# A nanobody against the strand and helices of a plasmid stabilization protein

A phenylalanine lay at the heart of the binding site on the plasmid stabilization system protein from Methanobacteriaceae, on a strand that also carried acidic side chains and adjoined a helical surface of hydrophobic and basic residues. Mutants of a nanobody (VHH) against this site were each compared with the parent sequence, the best design up to that point. All structures and binding effects were computed rather than measured, and may be mistaken.

Target sequence: MINMELEFKHSALKQLKSYKKKNPIAYKIIREQLGEVVKNPEDIRYKKVKRYPKYKRARKGNYRICFKVVDNCIYIGRIENRSKAYN

Starting binder: DVQLVESGGGLVQPGGSLRLSCAASGRTSSIGAMGWFRQAPGKEREFIGAILLSNNIIYYALSEKGRFTISRDNSKNTLYLQMNSLRPEDTAVYYCAASTVDYGIRRENFVYWGQGTLVTVSS

Predicted structure:
């Protein structure tokens, strides 16, 4: 029986707090996706991130969660919004 | 300065269900995570799972295929453990615990503990 642990990068927590306050619909989508990642971080659907190859990404709608599994810990690194094309 | 009080333990038949409650009081604003542990006689304390209060993400360390569900009531500072399809091997003292760490869930960070509530699963 393997006991995994969970950690968030400080900036990812700040992103979640901002979404919760400013965009509750996005927050709900992101939180549900985080729940799935934490439940099964080794799911084969999660693909490596090209620029940070120790990280994997989980996508739902316009949002990606970048995370890694290191030393029996699920590390949530950041949340990305793919609709940044206008800047 | 954080007090945790468990309730809801008791004797239940195999296949039955039980819901445990944990009420937090005192300096509850300092709590970053709350979780459930259990300890059967002669065994080490086992981490069941926890909820991170800032974002309500729940992590389950015990892989019981959804038999156990953690939830909480924000307005009452109360943590719940719903246990379904109980088996004799679930017999243990169940502990509520709290951590001041708000960025993760690690067993070593749980420093506030309740006194525990006994769950006995026996025919």
């Amino acid at each position: 029986m393997i006991n995994m642990e969970l950690e968030f990068k400080h900036s990812a927590l700040k992103q979640l707090k901002s979404y919760k306050k400013k965009n509750p619909i996005a927050y709900k989508i992101i939180r549900e996706q985080l729940g799935e990642v934490v439940k099964n971080p080794e799911d084969i659907r999660y693909k490596k991130v090209k620029r940070y190859p120790k990280y994997k990404r989980a996508r739902k709608g316009n949002y990606r969660i970048c995370f890694k599994v290191v030393d029996n810990c699920i590390y949530i690194g950041r949340i990305e919004n793919r609709s940044k094309a206008y800047n | 300065d954080v007090q945790l009080v468990e309730s809801g333990g008791g004797l239940v038949q195999p296949g039955g269900s039980l819901r445990l409650s944990c009420a937090a009081s005192g300096r509850t604003s300092s709590i970053g995570a709350m979780g459930w542990f259990r300890q059967a006689p002669g065994k080490e304390r086992e981490f069941i799972g926890a909820i991170l209060l800032s974002n309500n993400i729940i992590y389950y360390a015990l892989s019981e295929k959804g038999r156990f569900t953690i939830s909480r009531d924000n307005s009452k500072n109360t943590l719940y453990l719903q246990m379904n399809s109980l088996r004799p091997e679930d017999t243990a003292v169940y502990y509520c615990a709290a951590s001041t760490v708000d960025y993760g869930i690690r067993r070593e960070n749980f420093v506030y503990w309740g006194q525990g509530t006994l769950v006995t699963v026996s025919s």

Residues were numbered sequentially along each chain, without an antibody scheme. In the starting model, the binder's CDR3 paired with the target's strand, Y103 and I105 making backbone hydrogen bonds to target F8 and L6. From CDR2, L52 rested on target F8, I57 faced the helical surface, and Y59 met target M4.

## The hydrophobic patch and the acidic strand

As a result of L52F/D102R, much of the predicted affinity toward the target was lost. In the parent sequence, binder L52 lay against target F8, while D102 in CDR3 only grazed target L13. The mutant could not be placed reliably. The larger ring may have crowded F8, but its effect could not be separated from that of the charge reversal.

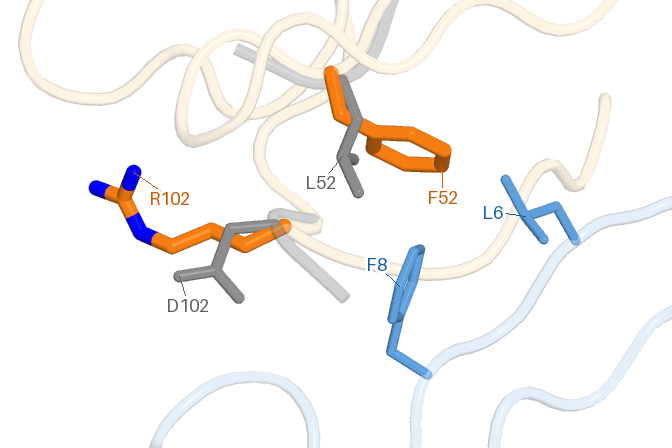
L52F/D102R laid onto the parent's pose near target L6 and F8, with old side chains in gray, new ones in orange and target residues in blue. In every panel, a dashed line is a polar contact in that particular model; the description keeps to bonds found in a majority of the models.

N56D/I57F in the binder was expected to raise affinity for the target. In CDR2, N56 had only brushed target R31, whereas D56 formed a salt bridge with target K20. Binder I57 had touched target R31, L34 and V38; F57 left R31 but extended to L6, F8 and G35. Charge pairing and fuller hydrophobic coverage could each have contributed, and both edits entered the parent sequence.

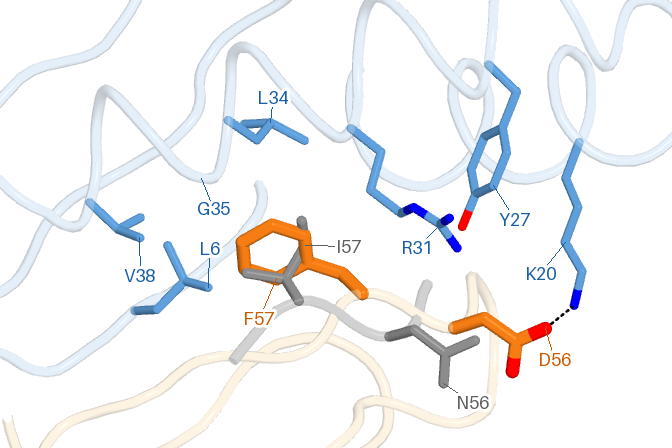
N56D/I57F among target L6, K20, Y27, R31, L34, G35 and V38.

With R106K, the binder was predicted to bind about as before. In CDR3, R106 had formed salt bridges with target E5 and E7, touched C73 and hydrogen-bonded to Y75. Lysine kept only the packing against E5 and the bridge to E7, which suggested that a positive charge mattered more than arginine's full network. The parent sequence retained R106.

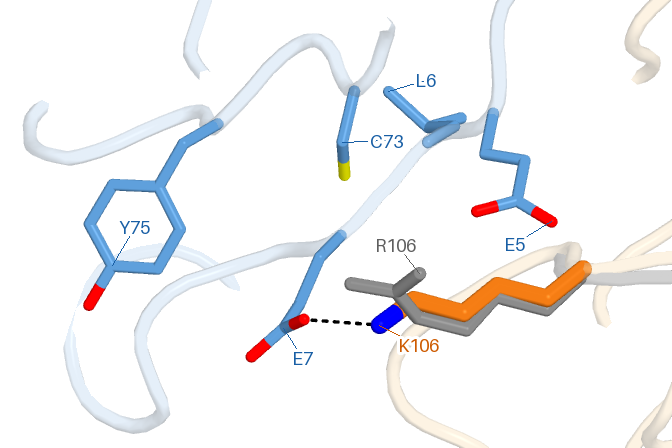
R106K beside target E5, E7, C73 and Y75.

G32A/F57I, when placed in the parent sequence, shifted modelled binding unfavorably. Binder position 32, in CDR1, made no lasting target contact with either residue. Isoleucine at 57 regained target R31 but gave up L6, F8 and G35, and the bridge from binder D56 to target K20 disappeared. Loss of the ring was the likelier cause, although an indirect effect of G32A remained possible.

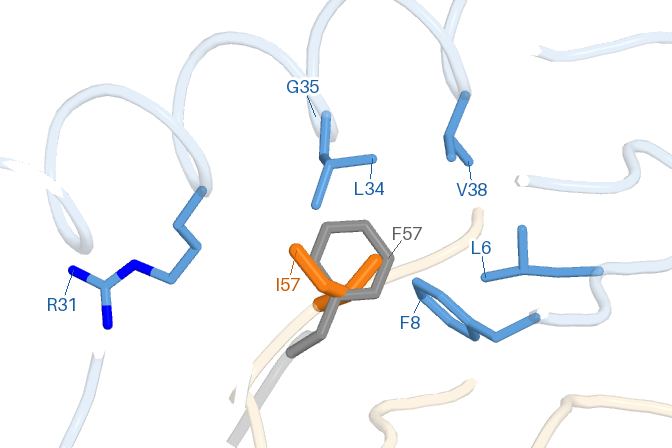
F57I with target L6, F8, R31, L34, G35 and V38.

When F57W was applied to the binder, predicted binding fell sharply. Tryptophan still reached target L6, L34 and V38 and added R31, but lost the contacts that phenylalanine made with F8 and G35. Together with the isoleucine mutant, this suggested that the patch favored a particular shape and did not simply reward hydrophobic bulk.

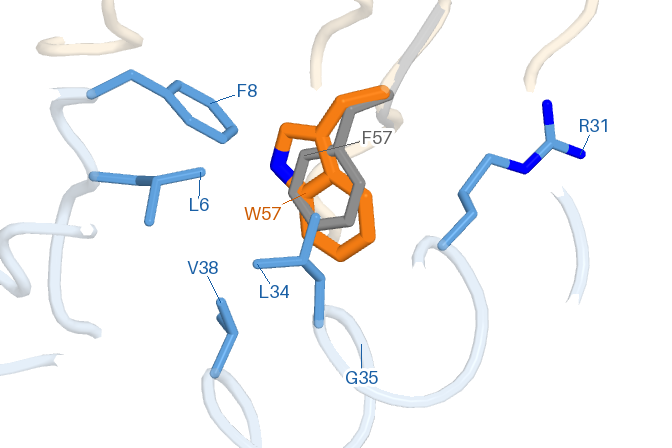
F57W against target L6, F8, R31, L34, G35 and V38.

## The CDR3 strand pairing and its surroundings

As a result of Y103V, computed affinity declined. The binder's backbone hydrogen bond to target F8 survived, but the side chain exchanged its contact with target E7 for one with L13. Binder F57 also parted from target F8, and binder R106 lost its hydrogen bond to target Y75. The tyrosine may therefore have helped to seat other residues along the strand.

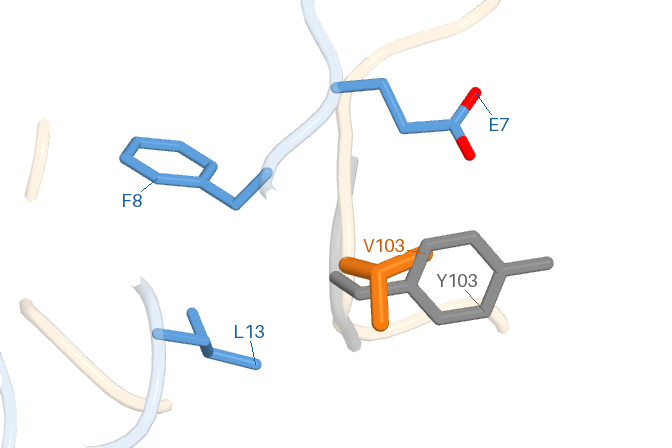
Y103V near target E7, F8 and L13.

R106I in the binder was expected to lower affinity greatly. No dependable model of the complex emerged, so the new contacts were unknown. Isoleucine could supply neither the salt bridges to target E5 and E7 nor the hydrogen bond to Y75. Since lysine had been tolerated, the missing charge was the most plausible explanation.

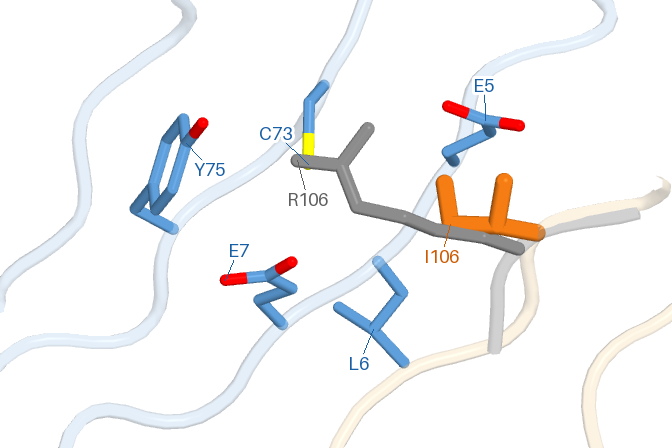
R106I superimposed on the parent's pose, with target E5, E7, C73 and Y75.

With R106L, the binder was predicted to bind far less avidly, and its position on the target was again uncertain. Leucine lacks the branch next to the backbone that isoleucine has, so that feature was unlikely to explain both results. What the mutants shared was an uncharged side chain in place of the partner for target E5 and E7.

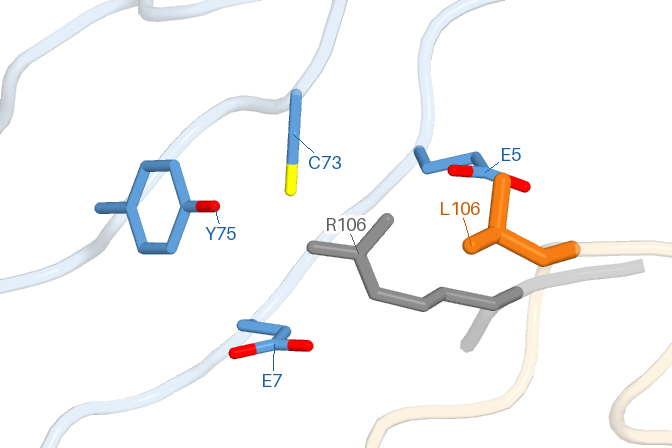
R106L laid onto the parent's pose beside target E5, E7, C73 and Y75.

D102R/R107Y, introduced into CDR3 of the parent sequence, moved predicted binding in the unfavorable direction. Binder Y107 preserved the backbone hydrogen bond to target E5 and added packing there, while R102 only skimmed target L13. Contacts from binder F57 to target F8 and from binder R106 to target Y75 were lost. Because D102 had lain near target K17, a positive charge may have been unwelcome there, but neither edit was tested alone.

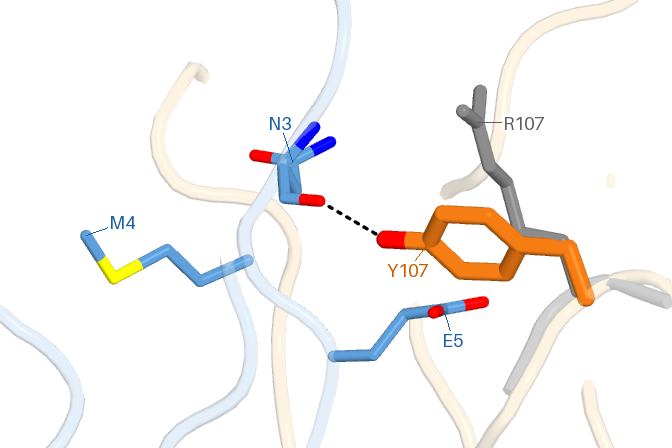
R107Y alongside target N3, M4 and E5.

When D56K/Y103F was applied, computed binding went down. Binder K56 still touched target K20, but a like charge now stood in place of the salt bridge. Binder F103 reproduced the tyrosine's contacts with target E7 and F8. This pointed toward the charge reversal, although the missing hydroxyl could not be cleared, since binder F57 and R106 again lost their links to target F8 and Y75.

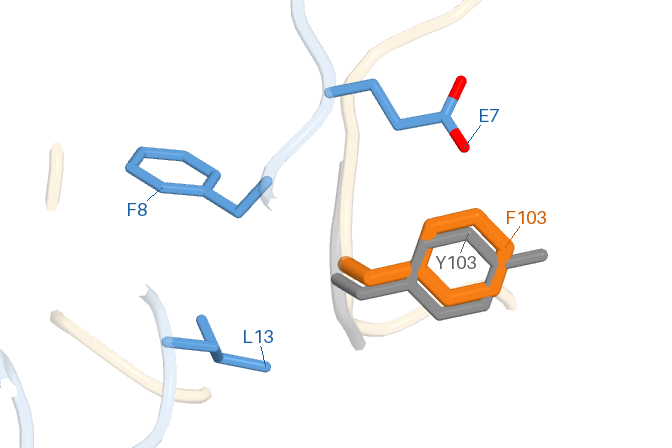
Y103F with target E7, F8 and L13.

As a result of L52A, a large share of the predicted affinity was lost. The leucine in CDR2 had covered target F8, whereas alanine made no persistent contact, and binder F57 withdrew from F8 as well. A new salt bridge between binder D102 and target K17 did not compensate. This single edit implied that hydrophobic cover over F8 was central to the interface.

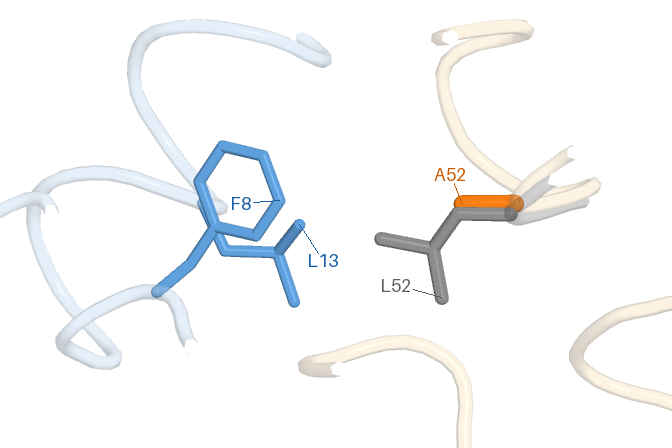
L52A next to target F8 and L13.

Y103V/I105Q in the binder was expected to lower affinity severely. Both original residues had paired through their backbones with the target's strand, at F8 and L6, and the mutant yielded no trustworthy bound arrangement. Y103V alone had been less damaging, so glutamine probably added to the loss, perhaps because isoleucine better supported an extended backbone.

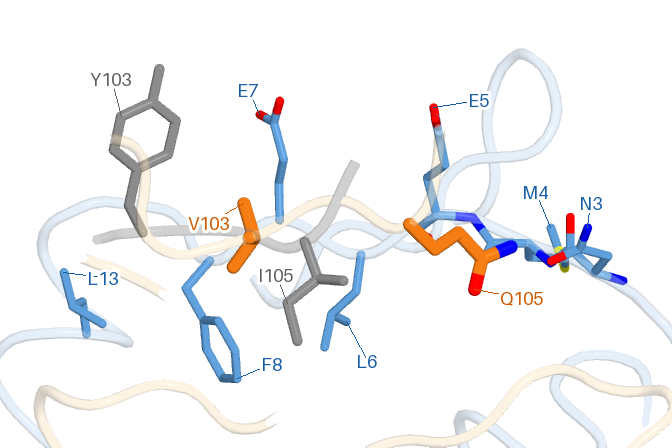
Y103V/I105Q overlaid on the parent's pose, with target N3 through F8 and L13.

With Y103S/R106L, the binder was modelled as binding much less avidly. Its pose shifted, and S103 kept the backbone bond to target F8 without the ring's contact with E7. Binder L106 lay against target E5 and E7 but could not pair with their charges. R106L had caused a large loss on its own, leaving the contribution of serine unresolved.

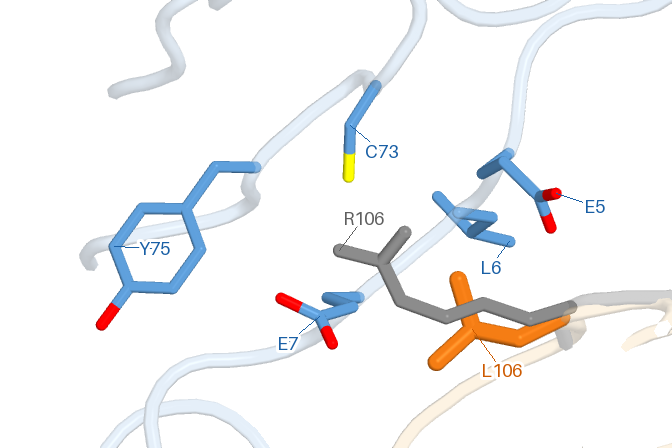
R106L among target E5, L6, E7, C73 and Y75.

## The N-terminal segment and the surface around target F8

Y59L/G104E, when placed in the parent sequence, shifted predicted binding strongly for the worse. In CDR2, Y59 had hydrogen-bonded to the backbone of target M4 and leaned on M4 and V38; in CDR3, G104 had scarcely reached target L6 and E7. The mutant's contacts could not be established. Leucine lacked a hydrogen-bonding side chain and glutamate would have brought a negative charge near target E7, so either edit could have been responsible.

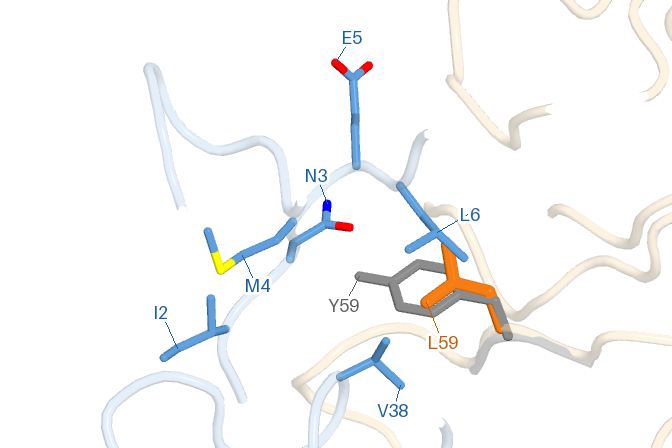
Y59L laid onto the parent's pose near target I2 through L6 and V38.

When Y59K was applied to the binder, modelled binding decreased. Lysine maintained the hydrogen bond to the backbone of target M4 but lost the packing against M4 and V38. The hydrogen bond alone thus appeared insufficient, and the tyrosine ring probably supplied useful nonpolar surface.

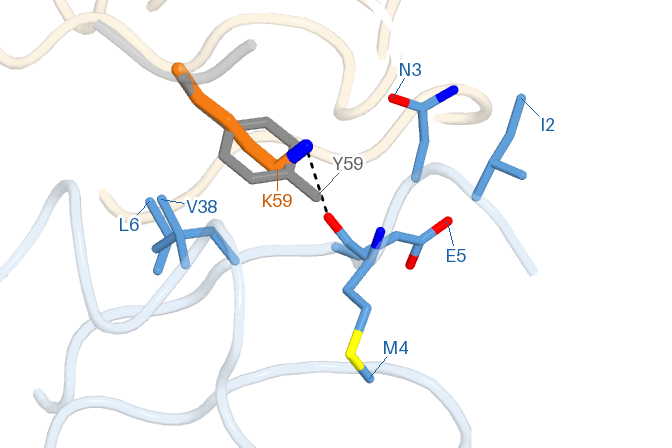
Y59K with target I2 through L6 and V38.

As a result of G104A, predicted affinity was gained. Where glycine had made only glancing contact with the strand, the added methyl group settled against target E7, while binder R106 ceased to pack on that residue. Alanine may have filled a small gap or stiffened CDR3 between its backbone hydrogen bonds, without the charge and bulk of glutamate. The edit was carried into the parent sequence.

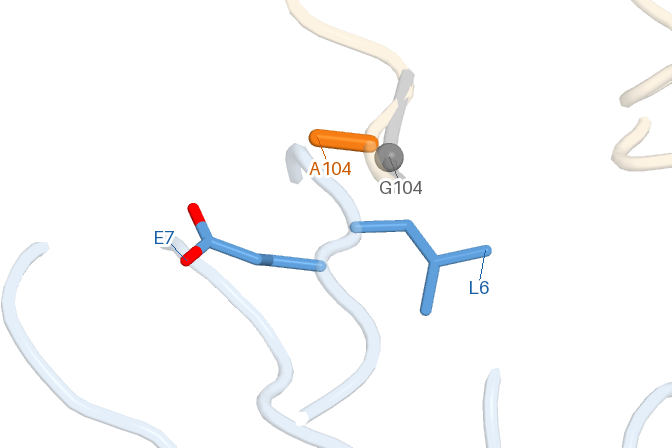
G104A beside target L6 and E7.

N55L in the binder was expected to raise affinity. This CDR2 asparagine had packed only against target L16, whereas leucine reached F8, L13, L16 and K17 and kept the backbone hydrogen bond to target Y27. Neighboring binder D56 switched its salt bridge from target K20 to R31. A nonpolar side chain apparently suited this largely hydrophobic surface between strand and helix, and N55L joined the parent sequence.

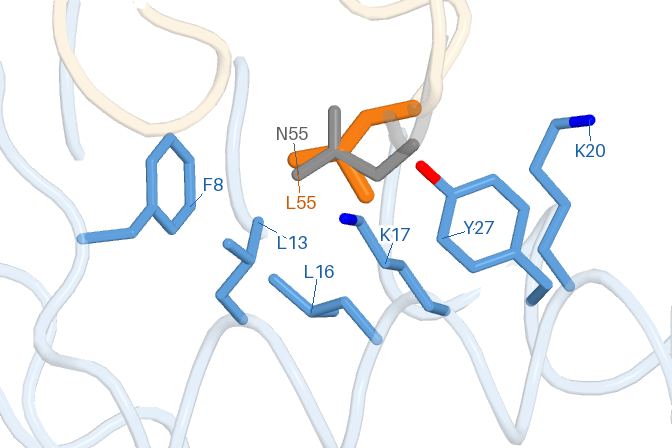
N55L among target F8, L13, L16, K17, K20 and Y27.

With F57I/Y103I, the binder was predicted to bind less avidly. Binder F57 had spanned target L6, F8, R31, L34, G35 and V38, of which isoleucine retained only L34. Binder I103 kept its backbone bond and traded target E7 for F8, H10 and L13, while binder R106 lost its bond to target Y75. The new packing seemingly did not make up for the missing rings, although the cost could not be divided between the edits.

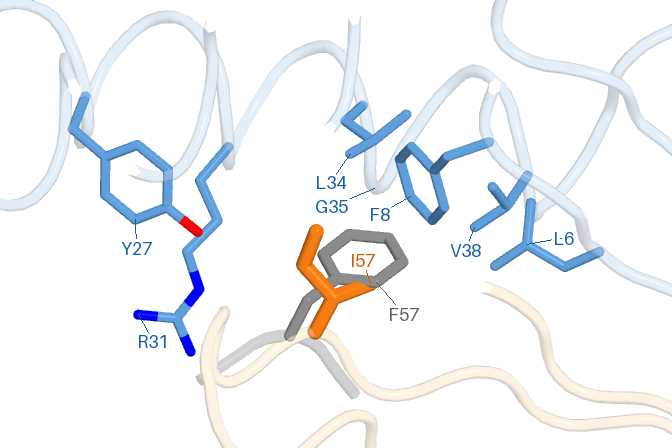
F57I with target L6, F8, Y27, R31, L34, G35 and V38.

## The assembled interface

The best design carried N55L/N56D/I57F/G104A and was predicted to bind far better than the starting binder.

Final binder: DVQLVESGGGLVQPGGSLRLSCAASGRTSSIGAMGWFRQAPGKEREFIGAILLSLDFIYYALSEKGRFTISRDNSKNTLYLQMNSLRPEDTAVYYCAASTVDYAIRRENFVYWGQGTLVTVSS

Its interface was modelled with confidence. Beyond the contacts already described, binder D102 formed a salt bridge with target K17, and the framework engaged the target's N-terminus: binder R45 and F47 made backbone hydrogen bonds with target M1, while F37 and F47 lay against target I2.

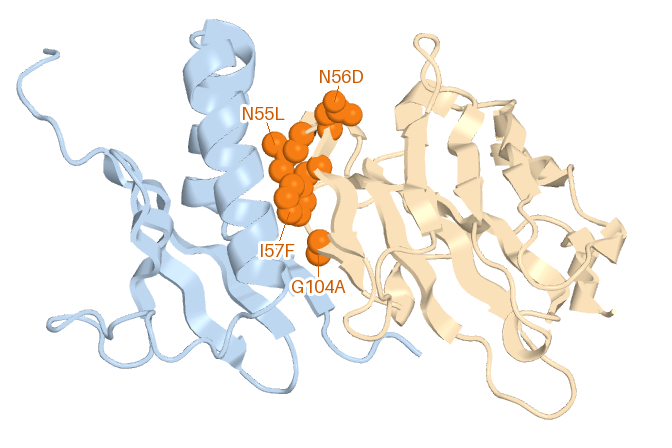
The whole final complex, with the target in pale blue, the binder in pale orange and side chains that differ from the start as orange spheres.

Overall, the predictions favored a binder that surrounded target F8 with well-fitted hydrophobic side chains: leucines at 52 and 55, and a phenylalanine at 57 reaching across to target L34, G35 and V38. At binder position 59 they favored tyrosine, which combined packing with a hydrogen bond to the target's backbone. Along the paired strand, they preferred binder Y103, a small alanine at 104, probably isoleucine at 105, and arginine or lysine at 106 opposite target E5 and E7. Acidic residues at binder positions 56 and 102 appeared to suit the basic helical surface, though that evidence came only from combined edits.

The clearest changes to avoid, by these predictions, were an aliphatic residue at binder position 106, alanine at 52 and tryptophan at 57, followed by valine at 103 and lysine at 59. Mutants containing phenylalanine at 52, isoleucine at 57, glutamate at 104 or a positive charge at 56 or 102 were also disfavored, although none of those edits was assessed in isolation.